User: The target is an archaeal large ribosomal subunit protein uL30-like ferredoxin-like fold domain-containing protein.

Target sequence: MAIAVIRIAGQVKNKKKDNETLDRLKLRKKFTCTLVDEKDKVRMGMVNAVEHMVAYGKIDDKLEKELKEKRGKKDSDVFHLHPPVGGLKKSSKQMAPKGILGRNKDMGKLLGRML

Starting nanobody, numbered sequentially along the chain: QVQLVESGGGPVEAGGSLRLSCAASGRTIKDYLLAWFRQAPGKEREFLSVLYWGGGGTSIADSVKGRFTMSRDPAKITVYLQMNGLKPEDTAVYYCAAVASYKIWDYDTASEYDDWGQGTQVTVSS

The two are predicted to dock like this:
């Protein structure tokens, strides 16, 4: 199972090391997405270090395939997503479950509305 | 800058075990990766394992998975490499390396690490 990581935070007023972590995760712009192997505990640690700036969680194989088909590009492992159809359903400034940030159990619904 | 001191190397018979230690000092390392590499004579440095200090998560190279295990002691600010089932081809100088996690692109690539220990020799006799 892949972990999808979607950058929610914009580029304004971020700490330098948070921006550098996002850059190393290839999340340079709002609404970019990358996939992290759940077994890569080192990369998952980096995601957790910026949990206040991203939404992340497991997605099923069907959604992963759809993501790659609709948003995949040759020679790229980053996906540029559409803003979510219907808008964000919860605050983009608060952690799940109140908002969408951090480990988010509804990642399949969120990512599905951004394809 | 992180100072790193490896210890625990030495001669060992094939099939034996060793535990290497790498003590870190000089600054706070909560956002750091610490890694083990080795270098056999005439070869490039080979990635073995990495630990993210903040969370304690590890990754192990496939070539040594099942035989080598990486761990840490937060109280001593020390990482360990437990090596079991040693073979003559494990003979090498073993290095500890460190880098801030937010600087790394590929944690299995030696050139990305900023701070290195002096190394400890492991010699496995047949």

Expert: Every structure and outcome here is a computed prediction, with no experimental confirmation.

User: The first trial makes Y52V and D106E in the binder. For predicted binding, is that an upgrade or a downgrade?

Expert: A large downgrade, so the starting sequence remains the working design. Binder Y52, in CDR2, rests against V42 and G45 on a target helix, while D106, in CDR3, only grazes target R43. The variant has no reliable placement on the target. Valine may be too short to cover the flat patch that glycine leaves, though the two mutations cannot be judged separately.

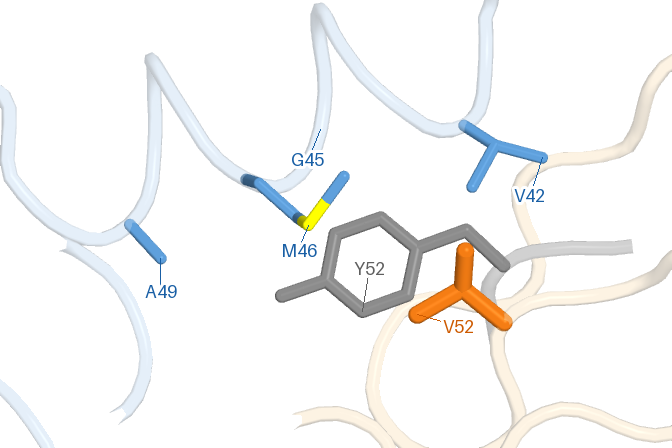
Binder Y52V beside target V42, G45, M46 and A49, with the old side chain gray, the new one orange and target residues blue. Here and below, any dashes link polar atoms that lie close in one sampled model; a bond that most other predictions lack is treated as absent in the text.

User: Where does the G54R and T58V variant land relative to the working design?

Expert: Above it in the predictions, so both CDR2 mutations are carried forward. Binder G54 has no consistent contact, whereas R54 reaches target A49, and binder Y52 adds contact with target M46. Position 58 just brushes target K41 and V42 as either threonine or valine. Broader coverage of this helix plausibly helps, but neither mutation can take the credit alone.

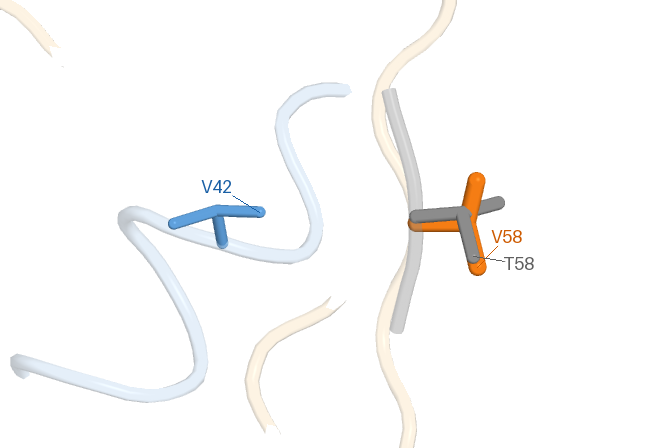
Binder T58V beside target V42.

User: How would you describe the impact of V50M with Y102S on binding?

Expert: Strongly negative, by prediction. Binder V50, in CDR2, skims target V42. Y102, in CDR3, lies against target K17 and E20 and makes a backbone hydrogen bond to R24. The variant finds no dependable binding arrangement. Serine gives up the ring's packing surface and methionine may crowd its neighbours, so either could be responsible.

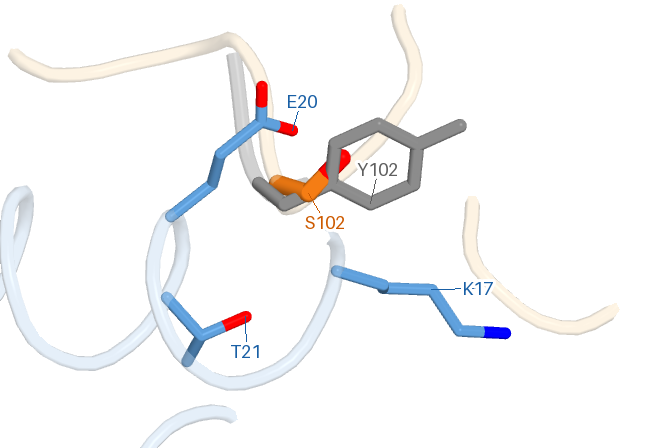
Binder Y102S laid onto the earlier design's pose, with target K17, E20 and T21.

User: Is Y102E on its own an upgrade or a downgrade?

Expert: A predicted downgrade. Binder E102 keeps the contacts with target K17 and E20 and the backbone hydrogen bond to R24, and adds T21. Binder D31 also gains packing against target K17. However, the new carboxylate sits close to target E20, and repulsion between those negative charges probably outweighs the additions.

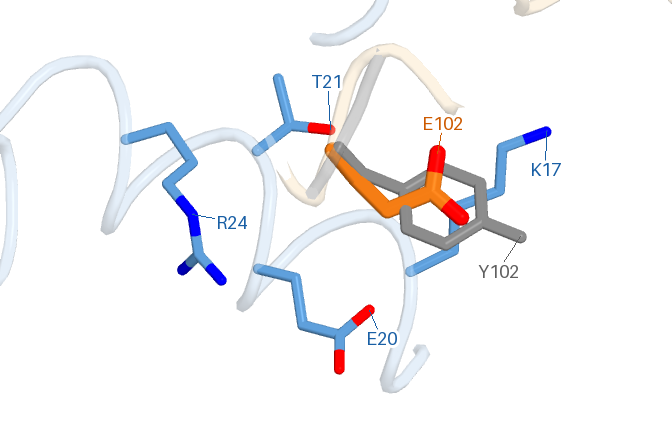
Binder Y102E with target K17, E20, T21 and R24.

User: Where does Y102I with D106L land against the working design?

Expert: Far below it, as computed. The binder's ring against target K17 and E20 becomes a branched aliphatic group, and its aspartate near target R43 becomes a nonpolar leucine. No trustworthy complex emerges. Hydrophobic character alone seems insufficient for this pair of CDR3 positions, although the cost of each mutation is unknown.

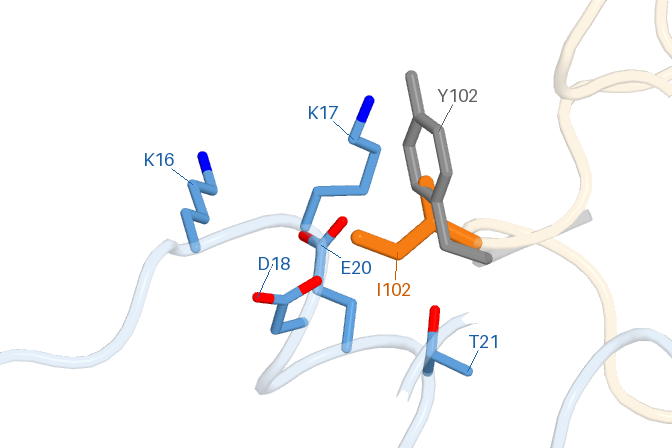
Binder Y102I superimposed on the earlier design's pose, with target K16, K17, D18, E20 and T21.

User: What impact is W105R expected to have on binding?

Expert: A strongly negative one, most likely. Binder W105, in CDR3, presses against target D23 and R24 and makes a backbone hydrogen bond to R43. Arginine retains that bond and the R24 contact, but loses D23 and brings a positive charge next to R24. Binder I104 also loses contact with target M46. A broad, neutral ring appears to suit the target's arginine much better than a like charge does.

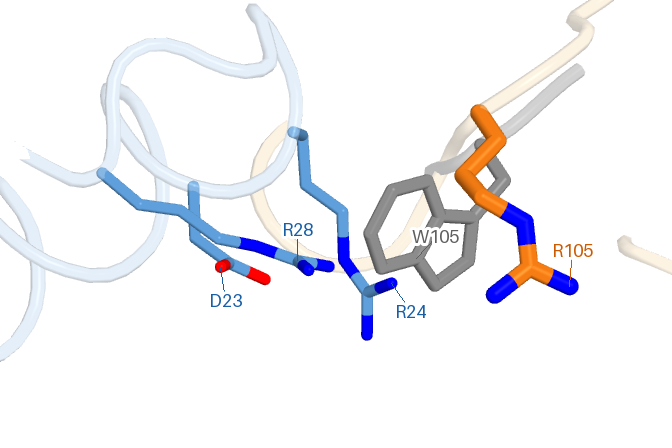
Binder W105R with target D23, R24 and R28.

User: For binding to the target, is D31R with D106H an upgrade or a downgrade?

Expert: Neither; it is a predicted sideways move, and the working design stays. In CDR1, binder D31 forms a salt bridge with target K17, while R31 instead pairs with target D18 and hydrogen-bonds to T21. Binder H106 grazes target R43 much as aspartate does. Elsewhere, binder R54 gains a hydrogen bond to target N48, Y52 loses its packing with target V42, and Y102 loses its backbone bond to target R24. The target's adjacent opposite charges may explain why a charge reversal is tolerated.

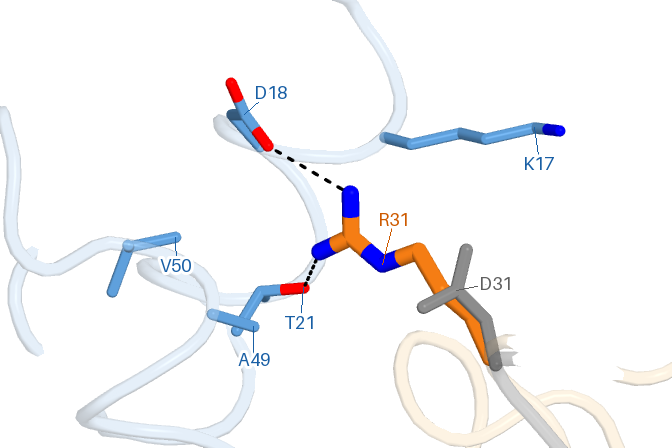
Binder D31R with target K17, D18, T21, A49 and V50.

User: Where does the L33N variant land?

Expert: Far below the working design in the predictions. Binder L33, in CDR1, sits against target V42, which binder Y52 and Y107 also touch. With asparagine, the nanobody cannot be placed reliably. A polar amide probably fits poorly in this hydrophobic cluster, where it would give up water without finding a partner in the valine side chain.

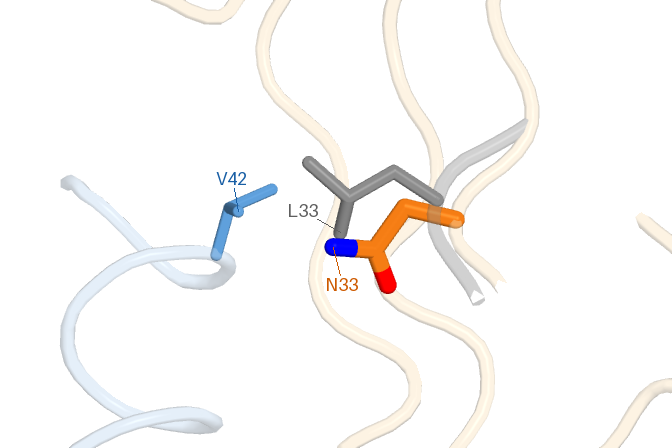
Binder L33N laid onto the earlier design's pose, with target V42.

User: How would you describe the impact of R54N with V58L?

Expert: Sharply negative for predicted binding. Binder R54 reaches target A49, and V58 lies at the fringe of target K41 and V42. The variant yields no credible pose to compare. Asparagine may lack the reach, or leucine may fit CDR2 less well, but this trial does not distinguish them.

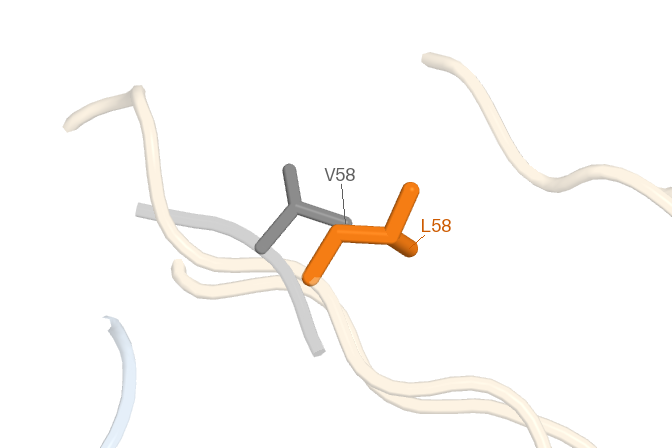
Binder V58L, with no target residue close enough to be drawn.

User: Is the Y107L variant an upgrade or a downgrade?

Expert: A large computed downgrade. Binder Y107, in CDR3, hydrogen-bonds to target D40 and lies across D40, V42 and R43. Leucine retains only V42. Binder L33 also loses target V42, and binder I104 loses target M46. Tyrosine seems to supply both a polar tip for the aspartate and a ring that helps seat the surrounding interface.

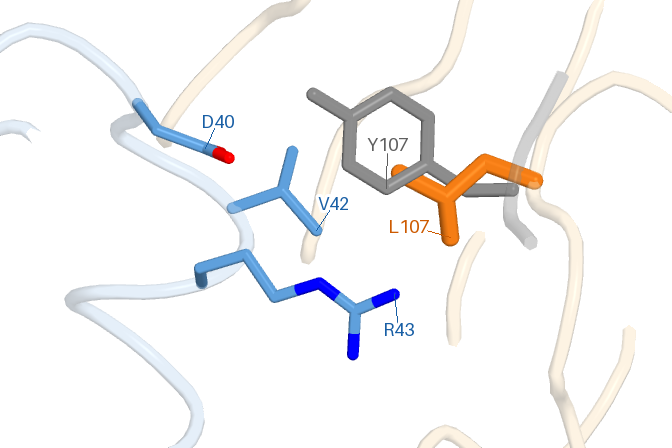
Binder Y107L with target D40, V42 and R43.

User: Where does D31W with V58E fall relative to the working design?

Expert: It is predicted to fall far below. Tryptophan cannot make binder D31's salt bridge with target K17, and glutamate puts a charge where binder V58 lightly meets target K41 and V42. Pairing with that lysine might seem possible, but there is no reliable complex to support it or to show which mutation does the harm.

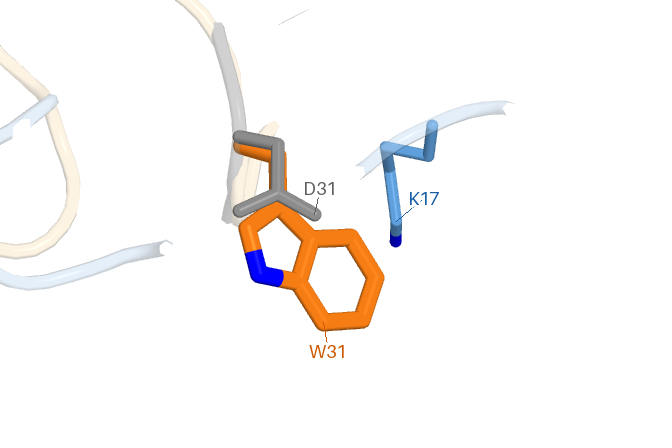
Binder D31W superimposed on the earlier design's pose, with target K17.

User: What is the expected impact of I104Y with D106V on binding?

Expert: Very negative, most likely. Binder I104 makes a nonpolar contact with target M46, and D106 is marginally in touch with target R43. The variant's placement is uncertain. Both positions flank binder W105, so a bulkier ring on one side and a branched residue on the other might distort that stretch of CDR3.

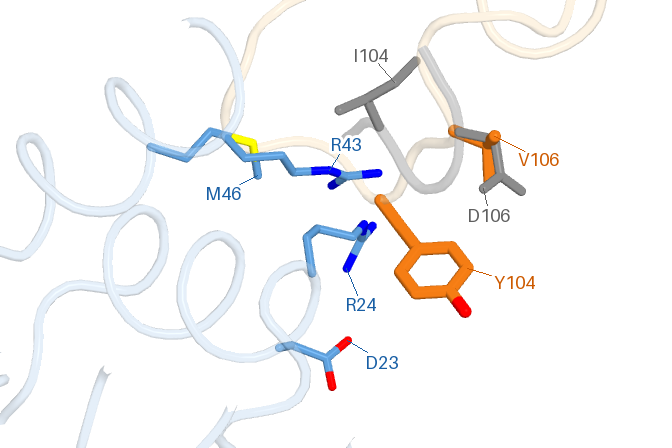
Binder I104Y and D106V laid onto the earlier design's pose, with target D23, R24, R43 and M46.

User: Is Y52H an upgrade or a downgrade for binding?

Expert: A large predicted downgrade. Binder Y52 covers target V42, G45 and M46, and with histidine no convincing pose remains. Because this mutation comes alone, it shows that the position itself is sensitive. A large, mostly nonpolar ring probably suits this helix face better than a smaller, more polar one, and a need for size also fits the trial containing Y52V.

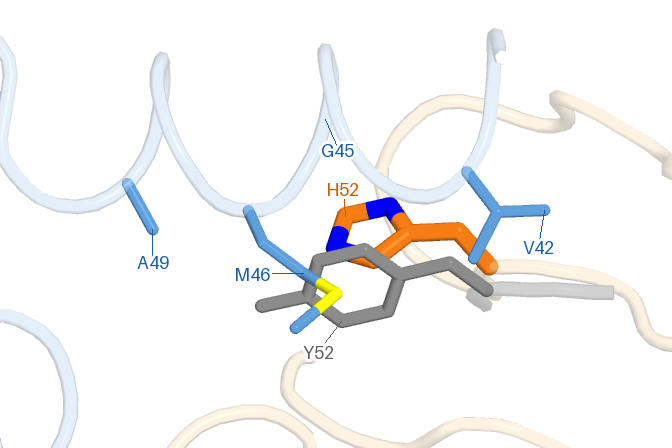
Binder Y52H with target V42, G45, M46 and A49.

User: Where does the Y102F and Y107F variant land?

Expert: Far below the working design, as modelled. Both binder rings remain and only their hydroxyls go, yet the complex is no longer predicted with confidence. Losing Y107's hydrogen bond to target D40 is a plausible cause. The Y102 hydroxyl may matter too, since that ring lies by the charged target residues K17 and E20.

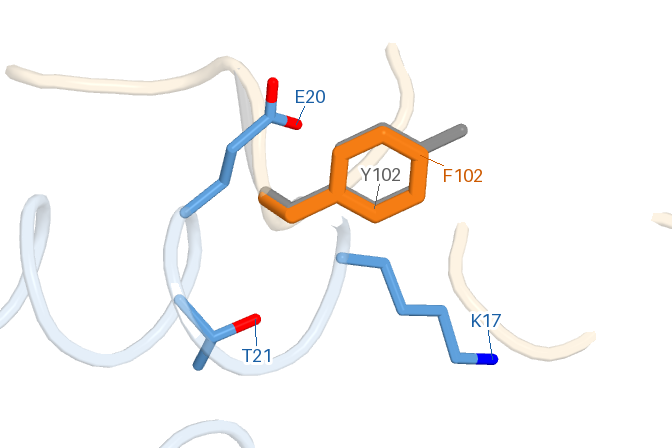
Binder Y102F with target K17, E20 and T21.

User: How would you describe the impact of D114S on binding?

Expert: Positive, according to the prediction, and it joins G54R and T58V in the working design. Binder position 114, in CDR3, makes no consistent target contact before or after. Elsewhere, binder K103 gains a salt bridge with target E20, while binder Y102 loses its backbone hydrogen bond to target R24. Removing the negative charge may free K103 or shift the loop, but the contacts do not establish how.

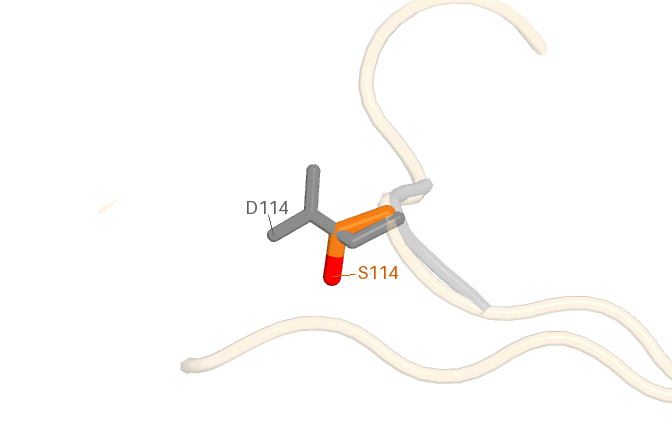
Binder D114S, with no target residue near enough to be drawn.

User: On that background, is Y107P an upgrade or a downgrade?

Expert: A large downgrade in the predictions. Binder Y107 hydrogen-bonds to target D40 and rests against D40 and V42, while the proline variant has no dependable pose. Proline removes both the aromatic ring and the hydroxyl, as leucine does, and its constrained backbone may also reshape CDR3.

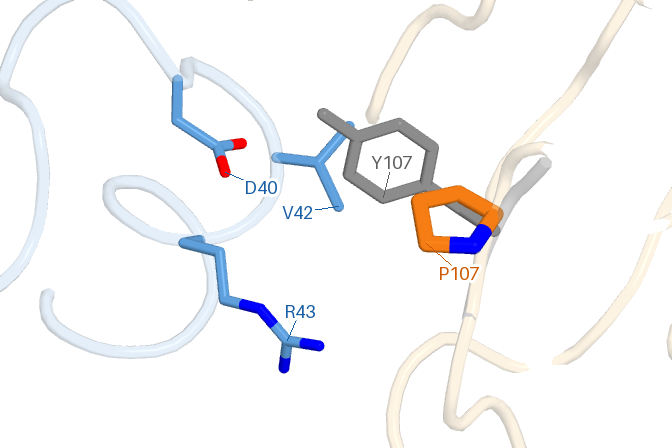
Binder Y107P with target D40, V42 and R43.

User: Where does S59R with Y107R land relative to the working design?

Expert: Far below it, by prediction. Binder S59, in CDR2, only skirts target D40, K41 and V42, whereas binder Y107 engages D40 and V42 directly. Arginine could in principle pair with the aspartate, but no reliable arrangement appears. Losing tyrosine is a likely cost, given the other trials at 107, and added positive charge near target K41 and R43 may contribute.

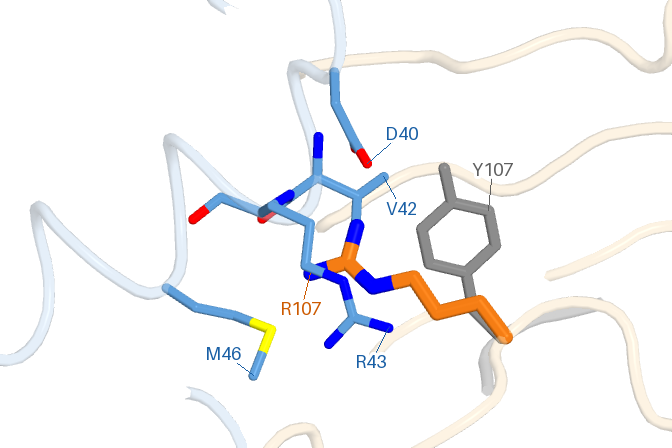
Binder Y107R laid onto the earlier design's pose, with target D40, V42, R43 and M46.

User: Which design is best overall?

Expert: The one carrying G54R, T58V and D114S. It is predicted to be far better than the start, with moderate confidence in its modelled interface.

Final sequence: QVQLVESGGGPVEAGGSLRLSCAASGRTIKDYLLAWFRQAPGKEREFLSVLYWRGGGVSIADSVKGRFTMSRDPAKITVYLQMNGLKPEDTAVYYCAAVASYKIWDYDTASEYSDWGQGTQVTVSS

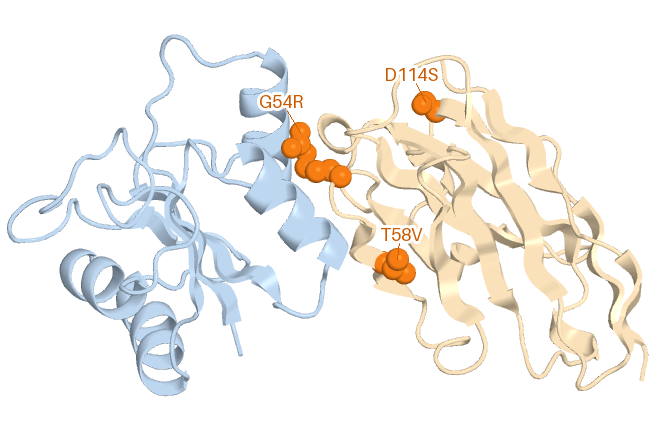
The whole final complex, with the target pale blue, the binder pale orange and side chains that differ from the start as orange spheres.

User: What does this target want from a binder?

Expert: The predictions favor hydrophobic and aromatic coverage around target V42: leucine at binder 33, tyrosine at 52 extending over target G45 and M46, and tyrosine at 107 with a hydrogen bond to target D40. Binder R54, which reaches target A49, is favored together with V58.

On the target helix running through K17 and R24, they favor binder W105 against D23 and R24, and binder Y102 against K17, E20 and T21. Salt bridges join binder D31 to target K17 and binder K103 to target E20, although K103 is never varied. Arginine at binder 31 is tolerated alongside D106H, and away from the interface, serine is preferred to aspartate at 114.

The predictions argue against placing a like charge beside target E20 or R24, putting a polar amide at binder 33, or replacing the aromatic residues at 52, 102, 105 and 107. Even the conservative mutations tried among those rings, Y52H and the paired Y102F and Y107F, carry a large predicted cost.